# Swaps in a minibinder against a tail fiber assembly protein

Target, tail fiber assembly protein: MYKLAENGVVRLSDSALIPLTEENRDYRFYLEWLAAGNEPEPQYTEAELAALAYAEGHVREIVWRDAQLVDVADQLLKIEDDDPTAFSTPANWRAYRVQLRAWTEGAVHYPDIAHRPVRPVGD

Starting minibinder: DEKGATTFRVVFESEELGIKLDFEVPVNANKRKARKLIRILKRLIKVLKKLAKAAEKAGDSNKAKKYASEYFQLERYIKKLTKLLKNQ

Predicted starting complex, target first:
């Protein structure tokens, strides 16, 4: 029984990584095993690919969301301090913050980047 | 400016994850904000380590090396930032 890997095949009985060269005796045994009508396990199962894609999207969105929450806190302080670089209103920033906090696992379309909460814009 | 500066710039990109960070960490002026930004980096490091381990188990050496290079870079940032915050 074998499993596909990036630079070879793994023999599952002993976890040996077998290089993809006919000069290797173990690889020739693998080719005979294939010729007998057997198929190796894929490098990733369909379930593993889906879990990986979700984990990657989830971390992207959580890192983005948490950075936005830090920025919301900054904008609210700037407005309080009459900083000329501030824009929009405290109500708009607080509404955005509520949306950001809800942007997590279980939210509709999460973690699709196209459905992120929309940041307030300046005039 | 790394020494005596009011901020420390963090620049990081992961194409596979679609993450791009470019922010100033205010190590002198706003330690609360600095700690929040450091927490973001630590959370990212934790996930990168898990993804690198999962890629290693799958025999995906390119992905494992990529994610490891990324979390090593972030760990160096954390080390510098932690030292800057403790010198207060």
């Amino acid at each position: 029984m074998y499993k596909l890997a990036e630079n070879g095949v793994v023999r599952l009985s002993d976890s040996a990584l077998i290089p993809l060269t006919e000069e290797n005796r173990d690889y020739r045994f693998y080719l005979e095993w294939l010729a007998a009508g057997n198929e190796p396990e894929p490098q990733y199962t369909e379930a593993e690919l889906a879990a990986l894609a979700y984990a990657e999207g989830h971390v992207r969105e959580i890192v983005w969301r948490d950075a936005q929450l830090v920025d919301v806190a900054d904008q609210l302080l700037k407005i309080e301090d009459d900083d000329p670089t501030a824009f929009s209103t405290p109500a708009n920033w607080r509404a955005y913050r509520v949306q950001l906090r809800a942007w997590t696992e279980g939210a509709v379309h999460y973690p699709d980047i196209a459905h992120r909460p929309v940041r307030p814009v300046g005039d | 400016d790394e020494k005596g500066a009011t901020t420390f710039r963090v620049v990081f990109e992961s194409e596979e994850l679609g993450i791009k960070l470019d922010f100033e960490v205010p190590v002198n002026a706003n330690k609360r904000k600095a700690r929040k930004l450091i927490r973001i980096l630590k959370r990212l490091i934790k996930v990168l380590k898990k993804l690198a381990k999962a890629a290693e188990k799958a025999g995906d050496s390119n992905k494992a090396k990529k994610y490891a290079s990324e979390y090593f870079q972030l760990e160096r940032y954390i080390k510098k930032l932690t030292k800057l915050l403790k010198n207060q």

All structures and binding outcomes here come from computation, and none was measured.

1. With glycine 18 changed to glutamine and alanine 58 to tryptophan, affinity was predicted to fall below that of the starting design, which remained the incumbent. In the binder's second strand, Gln18 formed a hydrogen bond to target Arg60, which glycine had only grazed. At the end of the first helix, Ala58 had rested against target Tyr44 and made a backbone hydrogen bond to target Gln43. Trp58 kept the tyrosine contact and reached target Leu52, but lost that bond, while binder Asn62 stopped packing against target Glu6. These losses may have outweighed the new contacts.

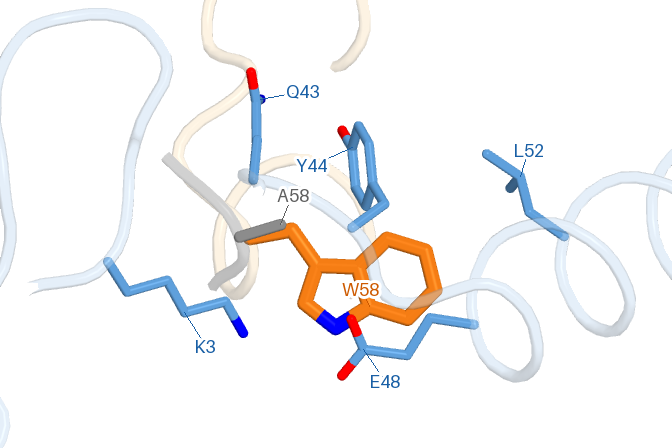
Alanine 58 to tryptophan near target Gln43, Tyr44 and Leu52, with the old side chain in gray, the new one in orange and target residues in blue. Here and below, any dashes link polar atoms that lie close in one sampled model; the discussion ignores those that don't recur across predictions.

2. Swapping isoleucine 40 to phenylalanine and alanine 58 to leucine placed the variant far below the incumbent in predicted binding. Ile40, in the first helix, had lain against target Val63, Asp66 and Ala67, and Ala58 against the target's Gln43 and Tyr44. Both replacements were bulkier, so crowding was a possible cause, but the variant could not be placed reliably enough to tell.

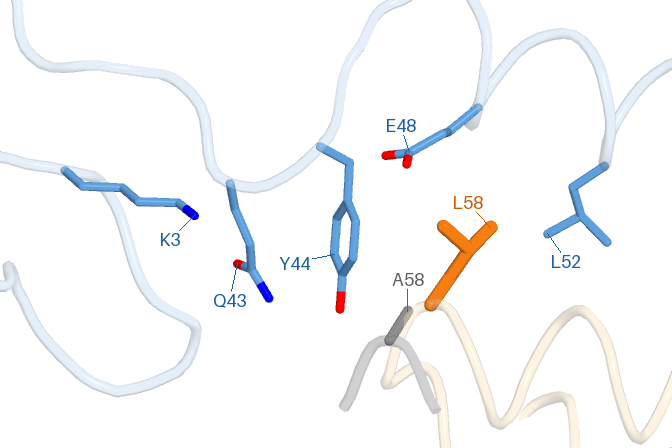
Alanine 58 to leucine near target Gln43, Tyr44 and Leu52.

3. Changing isoleucine 19 to leucine and asparagine 62 to tyrosine was computed to be unfavorable for binding. From the second strand, Ile19 had covered target Val59, Arg60 and Val63, whereas leucine, which branches farther from the backbone, reached only Val63. Early in the second helix, Tyr62 kept the packing and backbone hydrogen bond with target Glu6 but lost the bond made by the asparagine side chain. Either loss could have accounted for the decline.

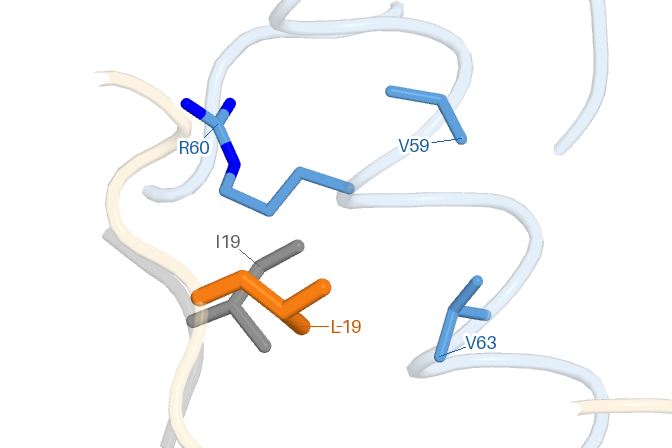
Isoleucine 19 to leucine beside target Val59, Arg60 and Val63.

4. Swapping lysine 33 to alanine and lysine 63 to tyrosine was expected to weaken the complex greatly. Lys33, in the first helix, had lain against target Val70 and Asp74 and formed a salt bridge with the latter. Lys63, in the second helix, had paired with target Glu56. The variant adopted a different pose, in which Ala33 merely brushed target Leu52 and Tyr63 found no lasting partner. The positive charges may have helped to orient the binder along the target's acidic residues.

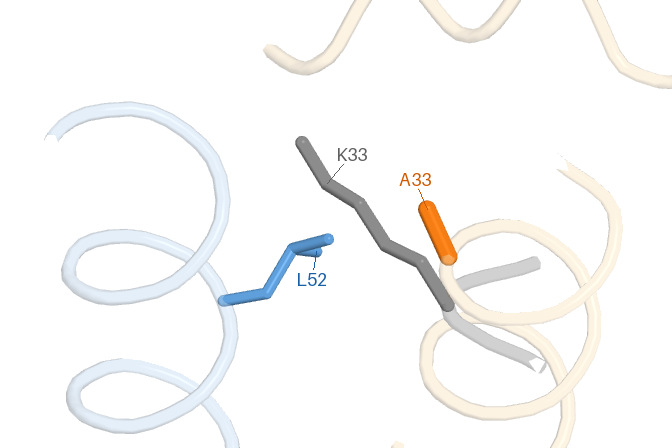
Lysine 33 to alanine near target Leu52, with the old binder superimposed on the new pose.

5. With alanine 58 changed to methionine and asparagine 62 to glutamate, predicted affinity dropped sharply. No dependable pose emerged to replace the contacts of Ala58 with target Gln43 and Tyr44, or of Asn62 with target Glu6. Glutamate lacks the amide hydrogens that asparagine can donate, and its charge would repel Glu6. That was a plausible cause, although the methionine's share was unknown.

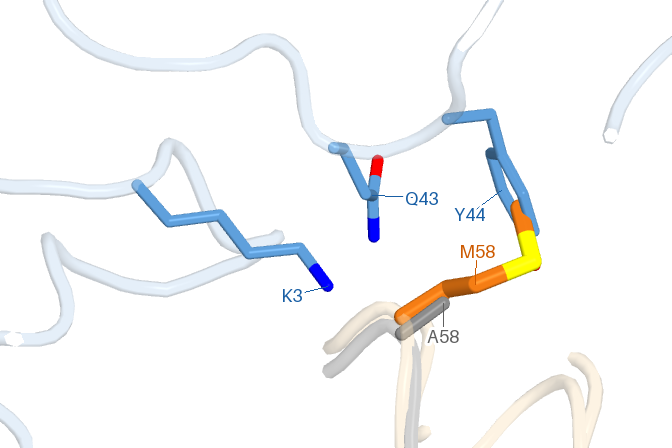
Alanine 58 to methionine near target Gln43 and Tyr44, with the variant superimposed on the earlier design's pose.

6. The variant with lysine 36 to arginine and tyrosine 67 to phenylalanine fell far below the incumbent in modelled binding. Lys36, in the first helix, had leaned on target Val70, and Tyr67, in the second, had hydrogen-bonded to target Glu56. Arginine kept the charge in a broader group, while phenylalanine removed the bonding hydroxyl. With the variant's position on the target uncertain, the contacts could not explain so large a drop.

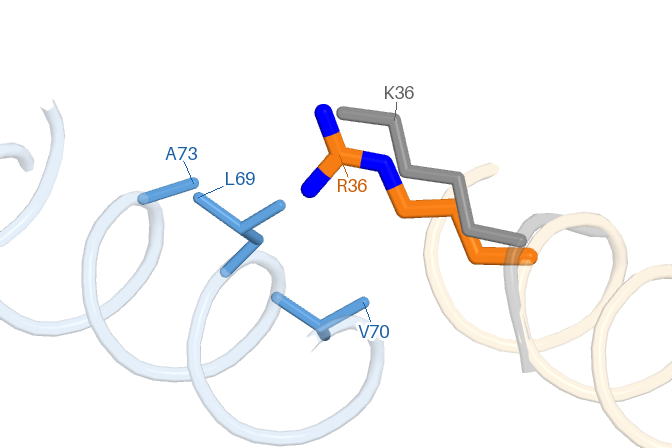
Lysine 36 to arginine near target Leu69, Val70 and Ala73, with the variant superimposed on the earlier design's pose.

7. Changing phenylalanine 23 to methionine and lysine 50 to tryptophan was predicted to be favorable for binding. Neither original residue had made consistent contact with the target. Met23, in the second strand, now reached target Ala67 and Val70, and Trp50, in the first helix, covered target Ala51, Leu52 and Ala55. Small alanines leave room for a broad ring or a flexible chain to lie close to a helix, so added nonpolar burial probably explained the gain. Binder Val47 also met target Ala55, though binder Leu21 left target Val63 and binder Lys33 no longer packed against target Asp74. This variant became the incumbent, carrying both swaps forward.

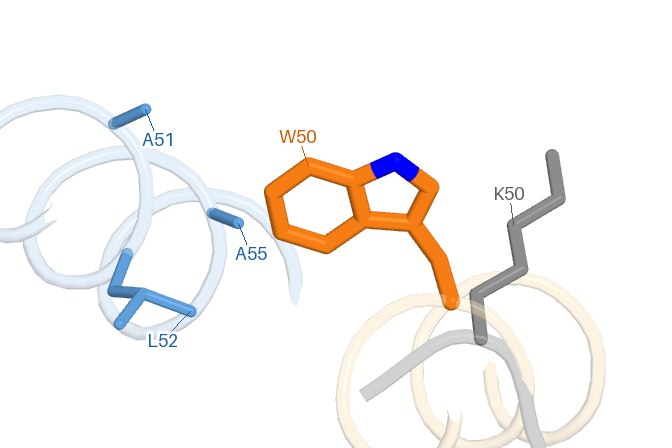
Lysine 50 to tryptophan beside target Ala51, Leu52 and Ala55.

8. Swapping arginine 43 to lysine and aspartate 60 to alanine was expected to leave the complex about as strong as before. In the first helix, Lys43 preserved the salt bridge to target Asp66 and remained near the like charge of target Arg65, but lost arginine's contact with target Ile62. In the loop between the helices, Ala60 gave up a hydrogen bond to target Tyr44 and replaced a repulsive approach to target Glu6 with simple packing. Binder Tyr67 also lost its bond to target Glu56. Gains and losses may have cancelled, and the incumbent stayed.

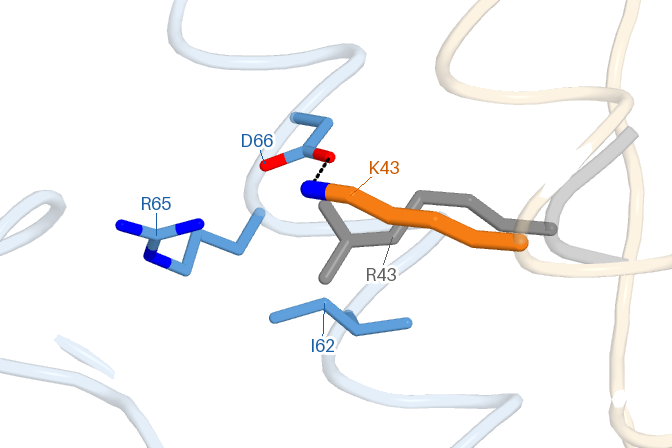
Arginine 43 to lysine beside target Ile62, Arg65 and Asp66.

9. With leucine 44 changed to alanine and lysine 66 to arginine, affinity was predicted to rise. Leu44, in the first helix, had pressed against target Val63, whereas Ala44 only skimmed target Val59, Ile62 and Val63. Binder Ile19 and Leu21 now both packed against Val63, and binder Leu51 met target Leu52 as Trp50 lost it. Removing bulk may have let the neighbors settle closer. Position 66, in the second helix, had no persistent target contact with either side chain, but an indirect contribution could not be excluded. Both swaps were kept in the new incumbent.

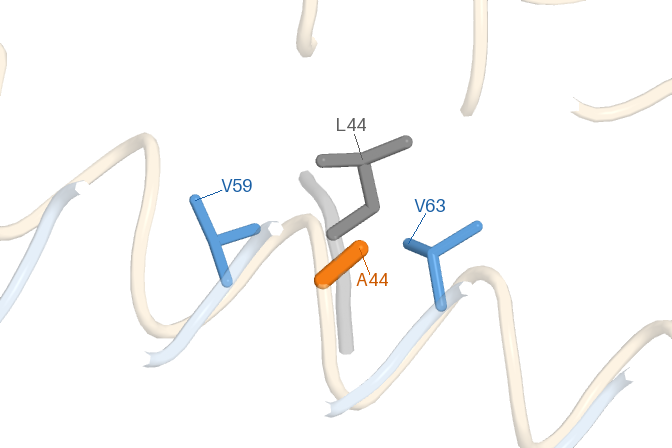
Leucine 44 to alanine beside target Val59 and Val63.

10. Swapping leucine 37 to isoleucine and alanine 58 to methionine put the variant below the incumbent in computed binding. In the first helix, neither leucine nor isoleucine at 37 held the target steadily at this stage. Met58 kept target Tyr44 and reached Glu48 and Leu52, but lost the backbone bond to Gln43, as tryptophan had. Binder Met23 also slipped off target Ala67. A longer reach evidently did not guarantee a better fit.

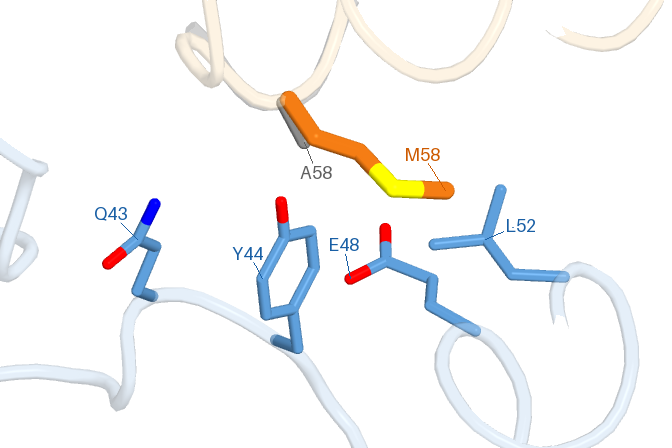
Alanine 58 to methionine among target Gln43, Tyr44, Glu48 and Leu52.

11. Changing isoleucine 40 to valine and aspartate 60 to methionine was modelled as strongly unfavorable for binding. The shorter Val40 still touched target Asp66. Met60 removed the like charge near target Glu6 and lay against target Tyr44 and Leu52, but could not keep aspartate's hydrogen bond to the tyrosine. Binder Ala58 lost its hold on target Gln43 and Tyr44, and binder Trp50 left target Ala51, suggesting that this end of the first helix had loosened.

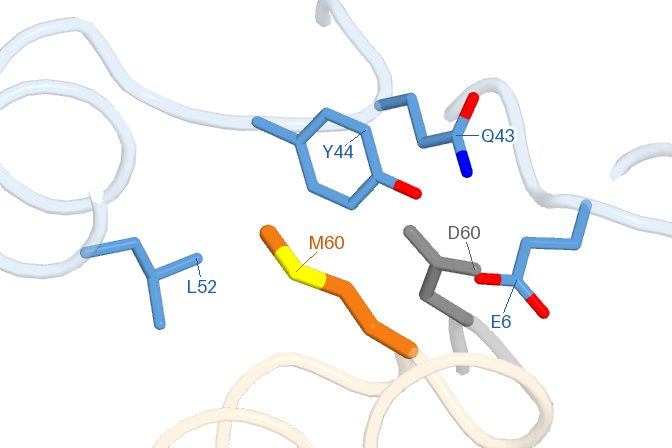
Aspartate 60 to methionine among target Glu6, Gln43, Tyr44 and Leu52.

12. Swapping leucine 21 to isoleucine and alanine 44 to serine was expected to weaken the complex markedly. Ile21, in the second strand, still met target Val63, and Ser44 skimmed target Val59, Ile62 and Val63 just as alanine had. Elsewhere, binder Met23 lost target Val70, Trp50 lost target Ala51, and Leu51 lost target Leu52. A hydroxyl facing a nonpolar surface, or altered branching in the strand, may have disturbed the fit.

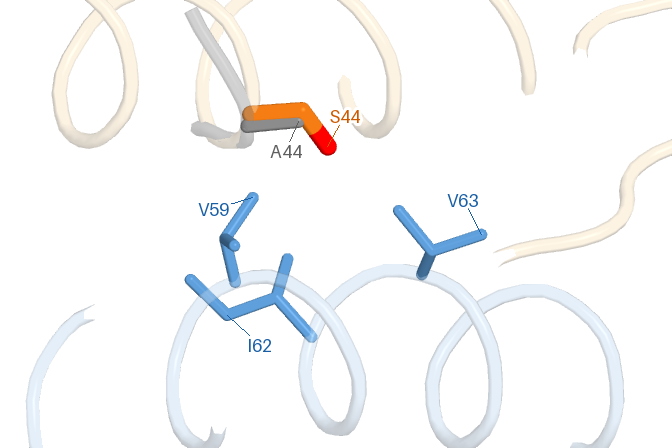
Alanine 44 to serine beside target Val59, Ile62 and Val63.

13. With glutamate 15 changed to valine and lysine 65 to glutamate, predicted affinity stayed about the same. Position 15, in a loop, and position 65, in the second helix, lacked stable target contacts before and after, which probably explained their tolerance of altered charge. Binder Leu17 lost touch with target Val59 at no evident cost. The incumbent was retained.

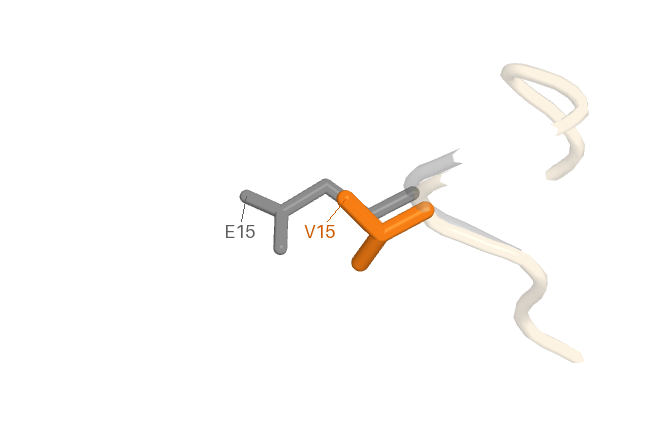
Glutamate 15 to valine, with no target residue near enough to be drawn.

14. The variant with alanine 58 to methionine and aspartate 60 to methionine stood roughly level with the incumbent in predicted binding. Met58 lay against target Tyr44 and Glu48, and Met60 against target Tyr44 and Leu52. This packing, with relief of the repulsion from target Glu6, may have offset the lost hydrogen bonds to Gln43 and Tyr44 and the loosening of binder Asn62 from Glu6. Each methionine had appeared in poorer variants, so the earlier declines seemed to depend on the accompanying swaps. Neither was carried forward.

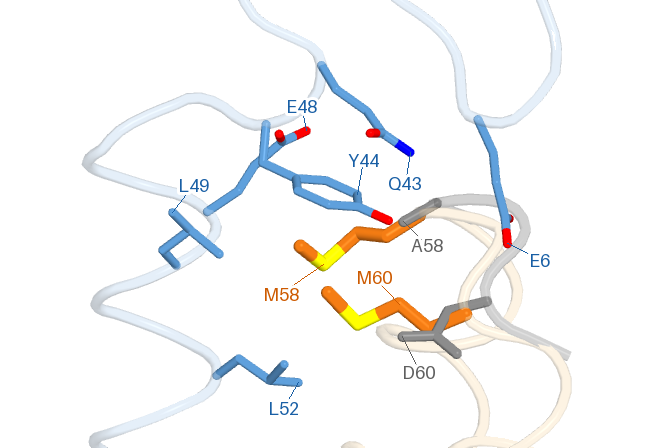
Alanine 58 to methionine and aspartate 60 to methionine near target Glu6, Gln43, Tyr44, Glu48 and Leu52.

15. Changing leucine 21 to methionine and leucine 51 to tyrosine was computed to be highly unfavorable for binding. Leu21 had rested on target Val63, and Leu51, in the first helix, had fitted against target Leu52, Ala55 and Glu56. A larger ring with a polar tip might have suited that site poorly, but no trustworthy pose was available to separate its effect from the methionine's.

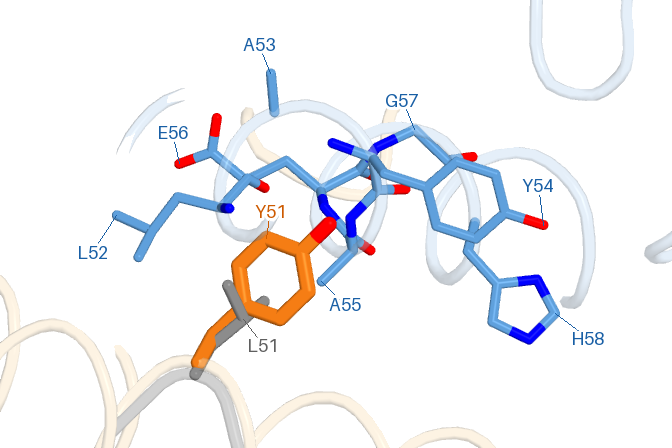
Leucine 51 to tyrosine near target Leu52, Ala55 and Glu56, with the variant superimposed on the earlier design's pose.

16. Swapping leucine 51 to glutamate and tyrosine 67 to asparagine was expected to weaken the complex severely. Both original residues had engaged target Glu56, and neither replacement kept a regular target contact. Glu51 would have brought a like charge to that site, and Asn67 was probably too short to bond there. The pose shifted: binder Leu17 and Ile19 left target Val59, and Leu17 also left Glu56. New backbone bonds from binder Leu17 and Gly18 to target Arg116, and packing of Ile19 against target Trp64, apparently did not compensate.

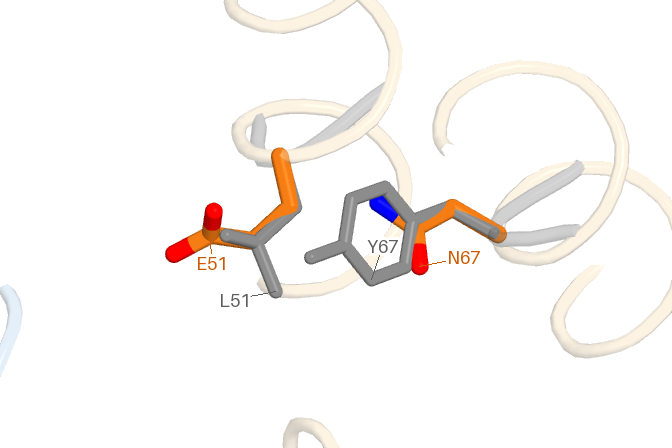
Leucine 51 to glutamate and tyrosine 67 to asparagine, with the old binder superimposed on the new pose and no target residue near enough to be drawn.

17. With alanine 44 changed to proline and leucine 51 to arginine, affinity was predicted to decrease. Pro44 sat more firmly against target Val59 and Val63 than alanine had, and Arg51 traded leucine's packing for a salt bridge to target Glu56. In a shifted pose, binder Arg43 met target Val63, Val47 met Glu56 and Trp50 bonded to Tyr44, but binder Leu17 and Ile19 again left Val59. Proline tends to distort a helix, and either that or the loss of leucine's nonpolar surface could have displaced the binder.

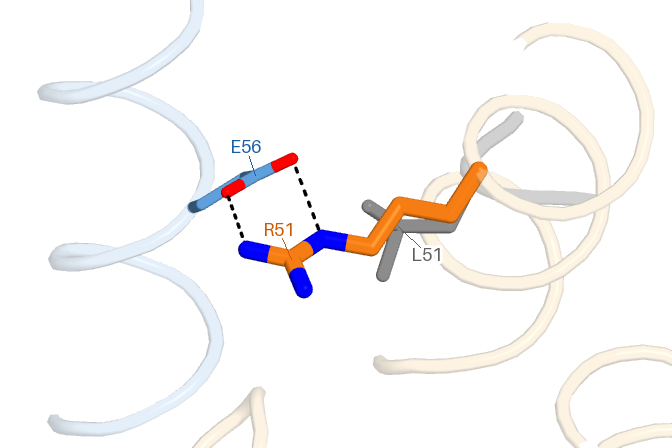
Leucine 51 to arginine beside target Glu56, with the old binder superimposed on the new pose.

The best design was variant 9, which combined phenylalanine 23 to methionine, leucine 44 to alanine, lysine 50 to tryptophan and lysine 66 to arginine. It was predicted to bind far better than the starting design, with a confidently modelled interface.

Final minibinder: DEKGATTFRVVFESEELGIKLDMEVPVNANKRKARKLIRILKRAIKVLKWLAKAAEKAGDSNKAKRYASEYFQLERYIKKLTKLLKNQ

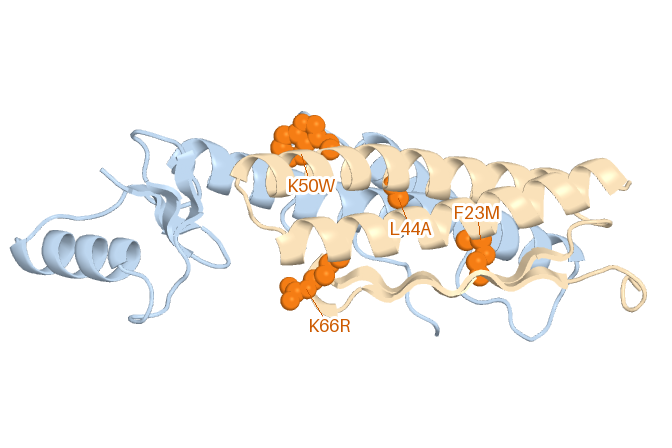
The final complex, with the target in pale blue, the binder in pale orange and side chains that differ from the start as orange spheres.

The predictions favored nonpolar coverage of the target's helical face from Ala51 to Val70, although paired swaps left each position's share uncertain. Binder Trp50 and Leu51 covered the end around target Ala51, Leu52 and Ala55. Binder Leu17, Ile19, Leu21, Val47 and Leu48 gathered around target Val59 and Val63, with a small alanine at 44 apparently leaving them room. A flexible Met23 reached target Ala67 and Val70.

Around this core, the models favored partners for the target's acidic residues: lysine at binder position 33 for Asp74, arginine or lysine at 43 for Asp66, asparagine at 62 for Glu6 and tyrosine at 67 for Glu56. Binder Ala58, Gly59 and Asp60 held the target loop at Gln43 and Tyr44, where larger side chains at best broke even. The changes to avoid, judging from the poorer variants, were negative charge facing target Glu6 or Glu56, removal of lysines 33 and 63 together, polar or charged replacements for Leu51, serine or proline at 44, and reshaping of Ile19, Leu21 or Ile40.